# Nanobody edits at the LolA interface

The target was the outer membrane lipoprotein carrier protein LolA from Ignavibacteriota, possibly a single domain of it.

Target sequence: MKIFISLLFFLTSTFSFAQTAESVLKSLQNKFDSISDITADIVQNSGGKSVGNGKMFFKKDNNLRIEFGKQTIISDGITTWNFNKKDNKVIISNYDETGSGLLSINYLVYQYPSECDLSLLSEGSNPILVLTPKSKRNNLGEVKLDITKENLIDKVIVSNPATGIMEITFSNYKLNQSLPDSQFIFTVPEGTTVVDLR

Starting nanobody, numbered sequentially like the target: QVQLQESGGGLVQAGGSLRLSCAASGSTFSIVGMGWYRQAPGKQRELLASIYSNGTTNYADSVKDRFTISRDNAKNTVYLQINSLKPEDTAVYYCNSYVKGPFGFLLPYWGQGTQVTVSS

Backbone model:
Amino acid sequence: MKIFISLLFFLTSTFSFAQTAESVLKSLQNKFDSISDITADIVQNSGGKSVGNGKMFFKKDNNLRIEFGKQTIISDGITTWNFNKKDNKVIISNYDETGSGLLSINYLVYQYPSECDLSLLSEGSNPILVLTPKSKRNNLGEVKLDITKENLIDKVIVSNPATGIMEITFSNYKLNQSLPDSQFIFTVPEGTTVVDLR
Amino acid sequence: QVQLQESGGGLVQAGGSLRLSCAASGSTFSIVGMGWYRQAPGKQRELLASIYSNGTTNYADSVKDRFTISRDNAKNTVYLQINSLKPEDTAVYYCNSYVKGPFGFLLPYWGQGTQVTVSS
């Protein structure tokens, strides 16, 4: 009676999950789905020089406050106020996700990527996601997202036809701090020039 | 990029009139508003008039009776009609525009200026 001992070679396949541009975007969106509010520091650079710094505040769903130098942008998802302290002027417009710019989380993370072809410039724990607009009539241009290992945005680089290459770096994230709704209300200061474009 | 070119300046006698023009070119669809400023030697640049995409206009009190801003949307050009000129109106007149940038900020772009000289 011959006992055949079959040596079963267990090939331990290390599952290597191929990182794709679509998987990077999905991970980013999943992270931001879980966040109720955001505070972050911002620095704007142009041509390798810092041109200013400020703070960004976001609260779901469409509440935005940006303080940057002498400018304040506030939106409640219906109306956008753009206040300039130097000129003592506020420009009021209807909320438009495209018109609120790339500092709107809803536009940057959800809407603009849907209008783009996606690619990776860099892979790994800190990927660089490239958003290339499908339409040549798009006036925003190519966007690169430097993404942290926590699936937050470290940097946004835009190649814009009107302004050239501009970038915003984010740091010092504070998440889910129960930001008060009063952060997202603009009260027109006395003596302010009002330009209503609605 | 947005480029602004002023024209229409020059030498004029007191009591005379000029029409300044500012032609915008480049990526002009992002322009929210345009305005006219002036700067006399040794003085700060002063806002004179502005016109916005919805047709709203604003004037400095010092010029509202003599100056009129207007726009030709087809030509992306704004005009400043300057009447009843006085020697103290002598300055370099600048056009500017506010352009909505990709991050939502309003970015000022300036022309090179056009000299207005009013002789007594």

All structures and effects on binding described here were computed, not measured in a laboratory.

## CDR3 and its neighboring loops

Against the starting design, glutamine in place of Phe103, histidine in place of Phe105 and isoleucine in place of Leu106 were predicted to make a far poorer binder. These CDR3 residues had met largely hydrophobic surfaces: Phe103 the target's Leu103, Val156, Val158 and Met166, Phe105 its Phe68 and Ile73, and Leu106 its Ile91. Losing nonpolar contact was a plausible cause, but the mutant could not be placed reliably.

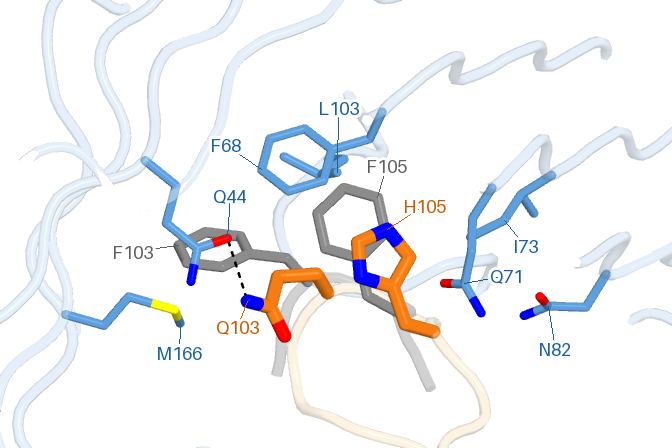
Glutamine in place of Phe103 and histidine in place of Phe105 near target Phe68, Leu103 and Met166, with old side chains gray, new ones orange and target residues blue. Only one of the repeated predictions is pictured each time, with dashes for its possible hydrogen bonds; the text follows the consensus of the predictions, so the two can differ.

The next mutant had tyrosine in place of Phe29 (CDR1) and methionine in place of Asn54 (CDR2), and its predicted hold was looser. Tyrosine still rested against the target's Asn139. Methionine lost asparagine's hydrogen bond to the target's Asp196 backbone and its contact with Leu197, the likelier cost.

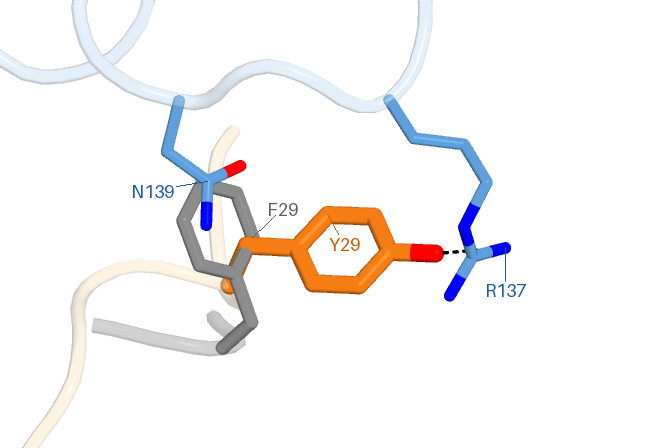
Tyrosine in place of Phe29, with target Arg137 and Asn139.

Valine in place of Ser27, phenylalanine in place of Val32 and glutamate in place of Asn54 hurt predicted binding badly. The two CDR1 residues had touched the target's Ala162 and Ile91. Larger side chains may have crowded them, and glutamate may have disliked the nearby target Asp196, but no dependable pose emerged.

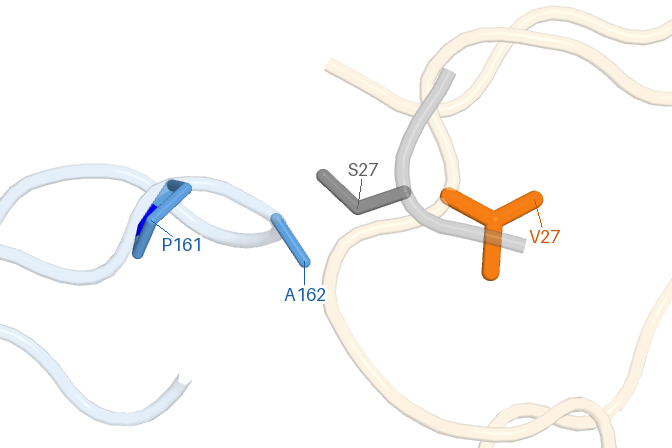
Valine in place of Ser27, laid onto the earlier pose beside target Pro161 and Ala162.

Computationally, phenylalanine in place of Ser27, glutamate in place of Tyr52 and isoleucine in place of Phe105 compared very unfavorably with the running best. Tyr52, in CDR2, had hydrogen-bonded to the target's Lys89 and leaned on Val195. With the mutant's position uncertain, no edit could be singled out.

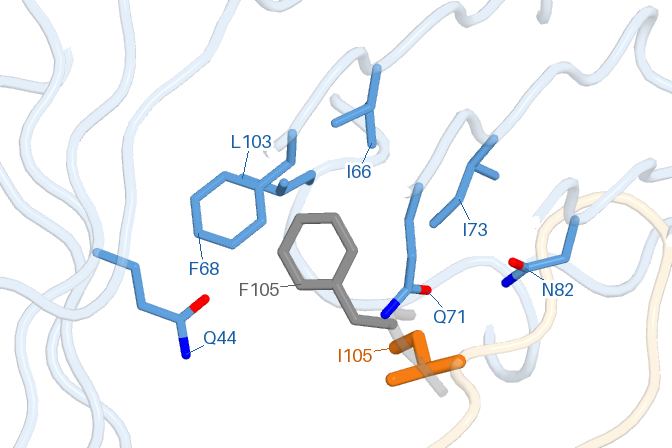
Isoleucine in place of Phe105, laid onto the earlier pose near target Ile66, Phe68 and Ile73.

## Along the CDR3 loop

With isoleucine in place of Ser27, serine in place of Lys100 and leucine in place of Pro102, predicted affinity fell steeply. Lys100 had hydrogen-bonded to the target's Gly99 backbone, while Pro102 had nestled against its Val158 and Met166. Proline restricts the backbone, so its removal may have unsettled the loop, though no trustworthy pose showed this.

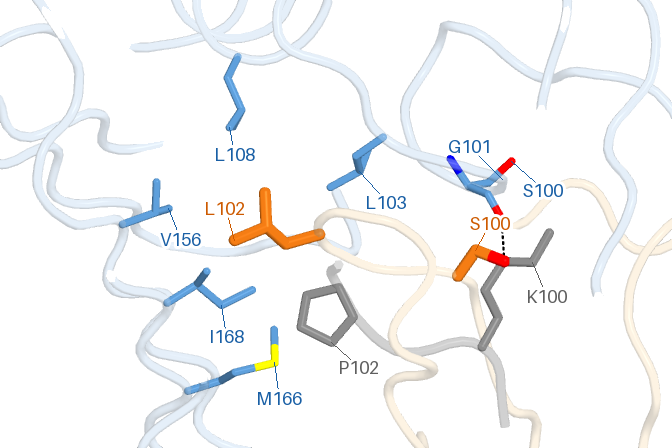
Leucine in place of Pro102 and serine in place of Lys100, near target Ser100, Leu103 and Met166.

Glycine in place of Phe105 and arginine in place of Leu107 were predicted to leave a much poorer binder. Glycine only skimmed the surface, and arginine abandoned leucine's contacts with the target's Thr163 and Met166. The binder's Lys100 also lost its hydrogen bond, suggesting a wider disturbance.

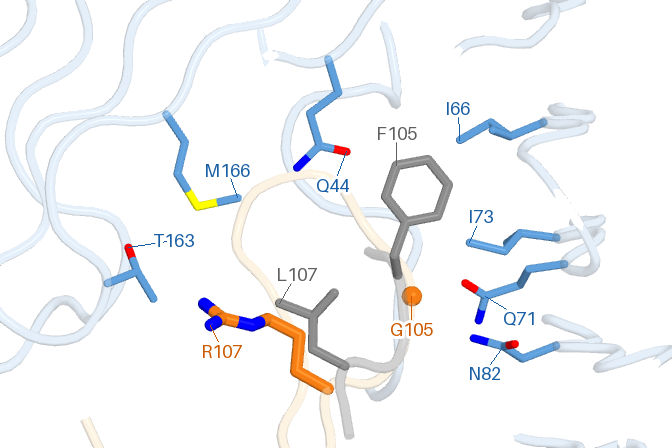
Glycine in place of Phe105 and arginine in place of Leu107, with target Ile66, Ile73, Thr163 and Met166.

Leucine in place of Tyr98, leucine in place of Gly101 and arginine in place of Phe103 greatly loosened the modelled hold. Tyr98 had hydrogen-bonded to the target's Asp87, and the glycine had grazed Thr163. No reliable pose resulted, but a charge in Phe103's hydrophobic pocket would probably be costly.

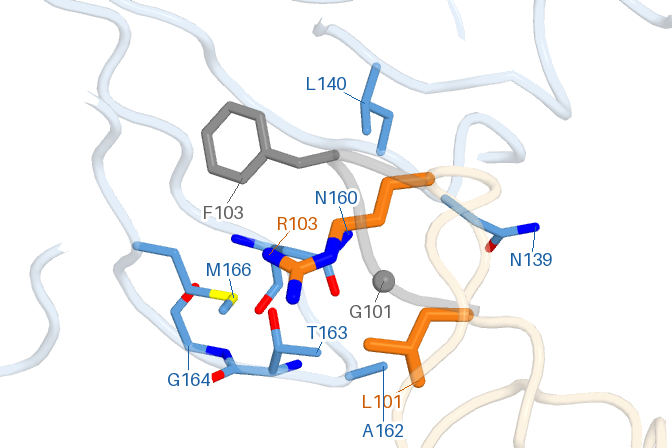
Arginine in place of Phe103 and leucine in place of Gly101, laid onto the earlier pose near target Asn160, Thr163 and Met166.

## Where the loops meet the target's strands

Isoleucine in place of Ser53 (CDR2) and glutamine in place of Phe105 helped predicted binding, and this mutant became the running best. Isoleucine, like serine, only brushed the target's Leu197. Glutamine gave up some hydrophobic contact but stayed against the target's Phe68 and hydrogen-bonded to Gln44, suggesting that this site could reward a well-placed amide. The binder's Val2 and Ser27 also gained hydrogen bonds to the target's Ala162 and Pro161, while Tyr98 lost its bond to Asp87.

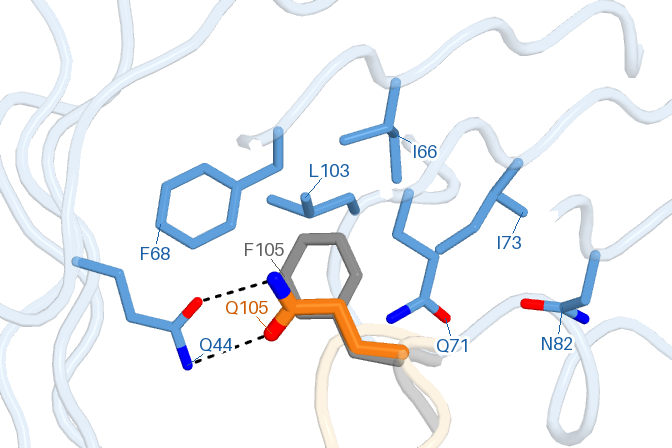
Glutamine in place of Phe105, with target Gln44, Ile66, Phe68 and Ile73.

In the computation, leucine in place of Ile53 and alanine in place of Pro102 bound far less favorably than the new running best. Leucine made no lasting contact. Alanine lost proline's backbone hydrogen bond to the target's Leu102 and its fit against Val158 and Asn160, consistent with proline shaping the loop.

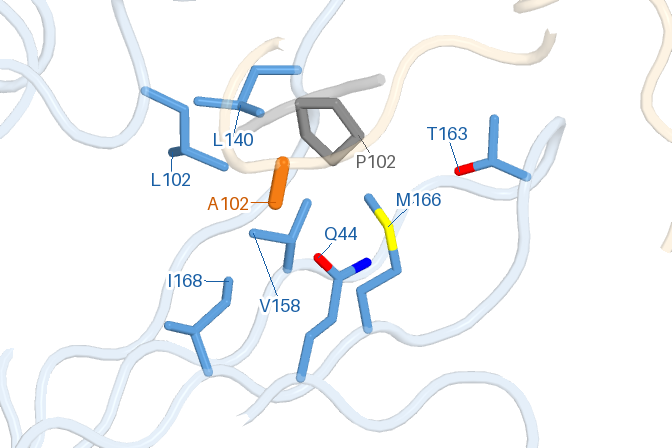
Alanine in place of Pro102, with target Leu102, Val158, Met166 and Ile168.

With aspartate in place of Phe29, alanine in place of Tyr98 and serine in place of Gln105, predicted affinity dropped sharply. The first two positions had been only lightly engaged. Serine may have been too short to reach the target's Gln44, but the complex was too uncertain to tell.

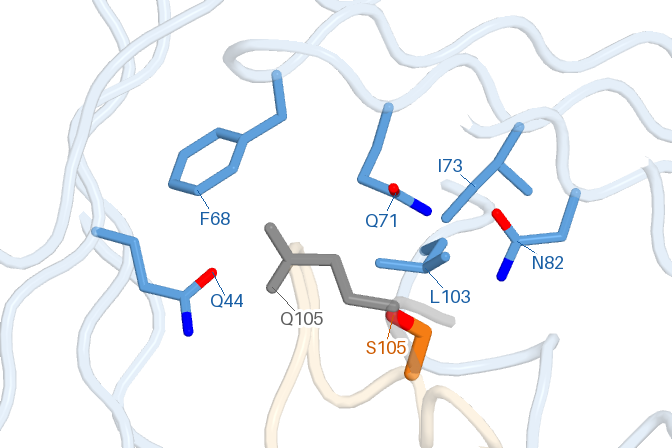
Serine in place of Gln105, with target Gln44, Phe68 and Gln71.

Valine in place of Ser27, valine in place of Ser30 and glutamine in place of Leu106 were predicted to make a poorer binder. Glutamine kept leucine's contacts and added a hydrogen bond to the target's Asn82. Neither CDR1 valine held the target, however, and Ser27's bond to the target's Pro161 backbone disappeared, perhaps outweighing that gain.

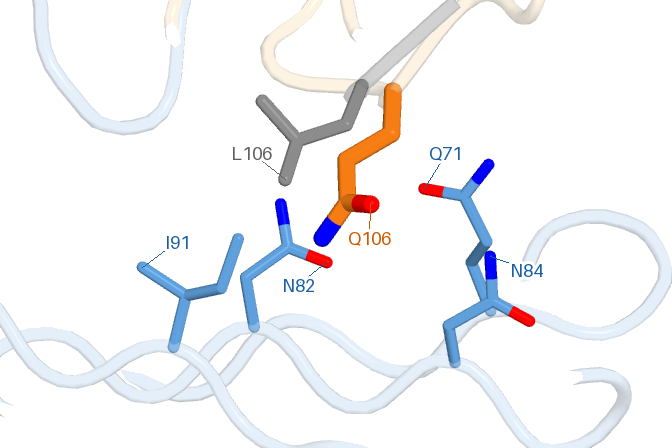
Glutamine in place of Leu106, with target Gln71, Asn82 and Ile91.

Tryptophan in place of Tyr52 and arginine in place of Lys100 loosened the predicted hold. Tryptophan spread over the target's Ile91, Val195 and Leu197 without bonding to Lys89. Arginine touched the target's Ser100 but dropped the bond to Gly99, and the binder's Gln105 lost its bond to Gln44. The extra surface apparently did not compensate.

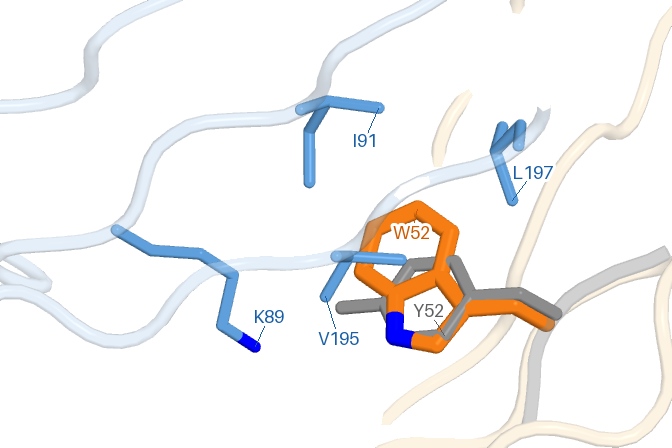
Tryptophan in place of Tyr52, with target Lys89, Ile91, Val195 and Leu197.

Alanine in place of Ser27, methionine in place of Asn54 and leucine in place of Tyr98 hurt predicted binding severely. Alanine touched the target's Thr163, and leucine grazed its Ile91. The hydrogen bonds from Ser27 and Asn54 to the target's backbone were gone, a plausible cost of nonpolar replacements.

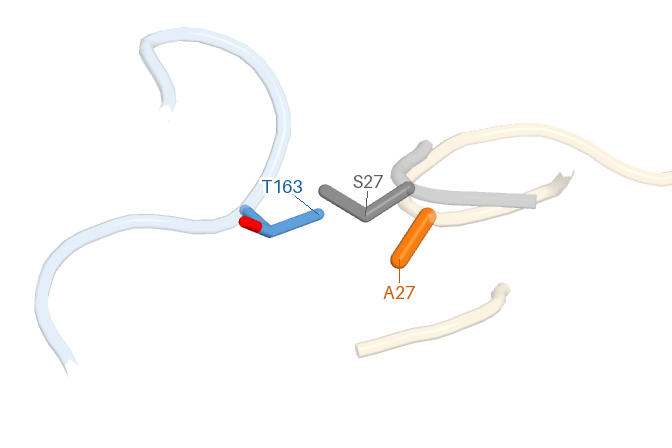
Alanine in place of Ser27 beside target Thr163, with the old binder laid onto the new pose.

## Around the target's Lys89

Computationally, leucine in place of Asn58 (CDR2) and glutamate in place of Tyr98 bound more favorably, and both were carried forward. Leucine settled against the target's Thr193, which asparagine had only brushed. Glutamate formed a salt bridge with the target's Lys89, despite the like charge of nearby Asp87. Either edit, or both, could have explained the gain.

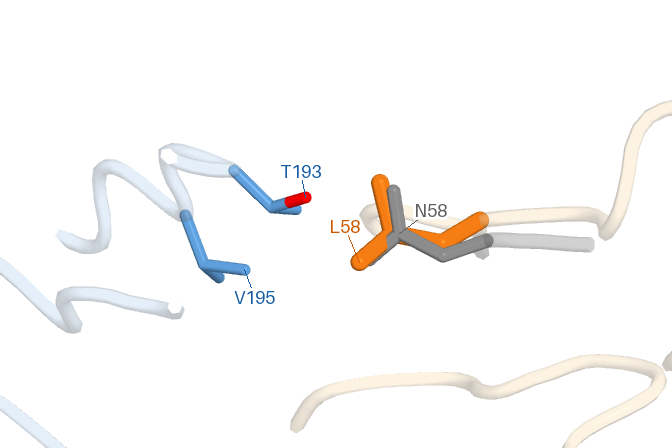
Leucine in place of Asn58, with target Thr193 and Val195.

With tyrosine in place of Phe29 and phenylalanine in place of Tyr52, predicted affinity stayed about level, and the running best was kept. The new tyrosine touched only the target's Asn139, losing Leu140, Asn160 and Thr163. Phenylalanine remained against the target's Ile91 and Val195 without bonding to Lys89, so that bond seemed dispensable here, perhaps because the binder's Glu98 was available to the lysine.

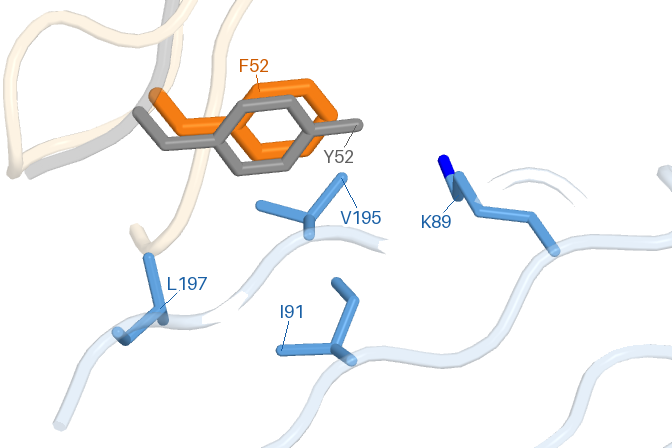
Phenylalanine in place of Tyr52, with target Lys89, Ile91 and Val195.

## CDR3 and the target's Met166

Serine in place of Phe29, serine in place of Gly101 and isoleucine in place of Leu106 were predicted to make a better binder, which became the running best. Ser29 traded broad contact for a hydrogen bond to the target's Asn139, and Ser101 reached its Met166, where glycine had made no stable contact. Isoleucine preserved the backbone bond to the target's Gln71 and the fit against Asn82 and Ile91. The serines supplied the new contacts, but neither was tried alone.

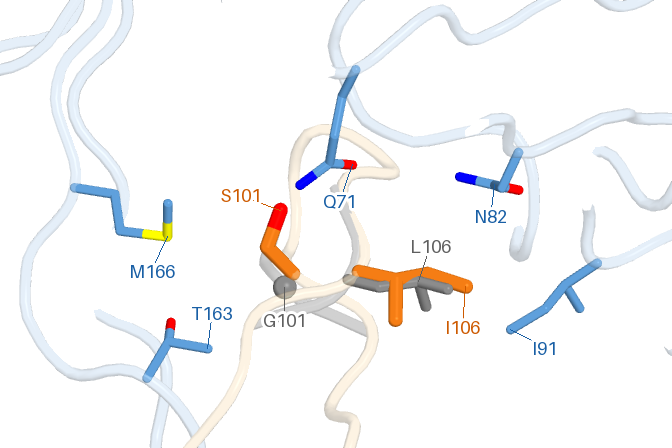
Isoleucine in place of Leu106 and serine in place of Gly101, with target Asn82, Ile91 and Met166.

Valine in place of Phe103 and isoleucine in place of Tyr109 loosened the predicted hold. Valine reached only the target's Leu103 and Met166, apparently too small to fill the pocket. Isoleucine lost tyrosine's contact with the target's Thr163.

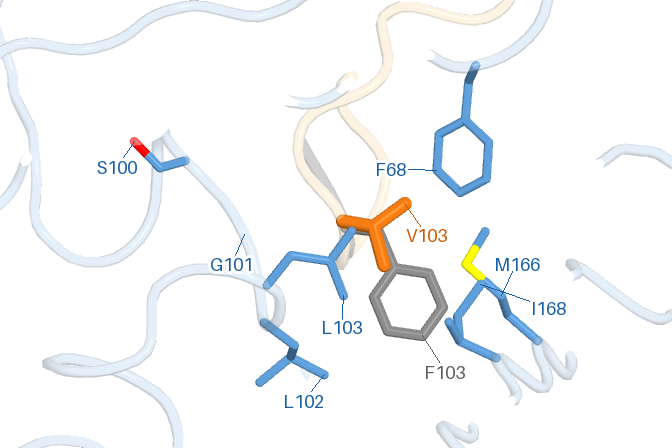
Valine in place of Phe103, with target Leu102, Leu103, Met166 and Ile168.

## What LolA wants from a binder

The best design carried Ser29, Ile53, Leu58, Glu98, Ser101, Gln105 and Ile106. It was predicted to bind far better than the start, with a confidently modelled interface.

Final sequence: QVQLQESGGGLVQAGGSLRLSCAASGSTSSIVGMGWYRQAPGKQRELLASIYINGTTLYADSVKDRFTISRDNAKNTVYLQINSLKPEDTAVYYCNSEVKSPFGQILPYWGQGTQVTVSS

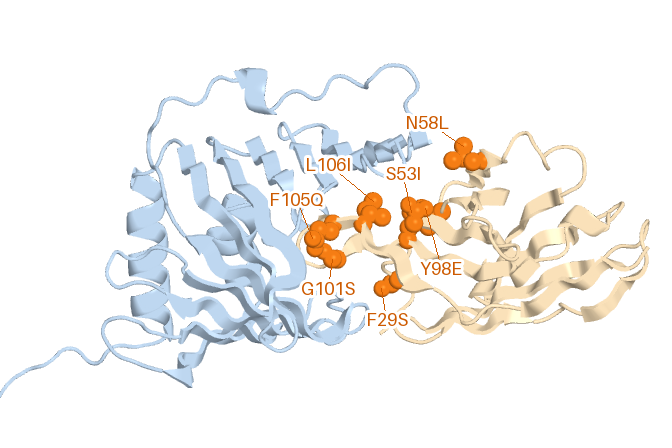
The final complex, with the target pale blue, the binder pale orange and side chains differing from the start as orange spheres.

The predictions favored a CDR3 anchored by Pro102 and Phe103, a rigid residue and a large aromatic one in the hydrophobic pocket around the target's Val158 and Met166. Nearby, they favored Lys100 reaching the target's Gly99, a small serine at binder position 101, Gln105 bonding to the target's Gln44, and a branched aliphatic residue at 106 against its Ile91.

Around that core, the favored binder offered an acid at 98 for the target's Lys89, a phenyl or phenol ring at 52 and leucine at 58. Small polar residues at 27, 29 and 54 suited the target's Pro161, Asn139 and Asp196 regions.

The predictions argued against replacing Pro102, shrinking or polarizing Phe103, and putting nonpolar side chains at 27 or 54. Because every mutant combined edits, these preferences remained inferences.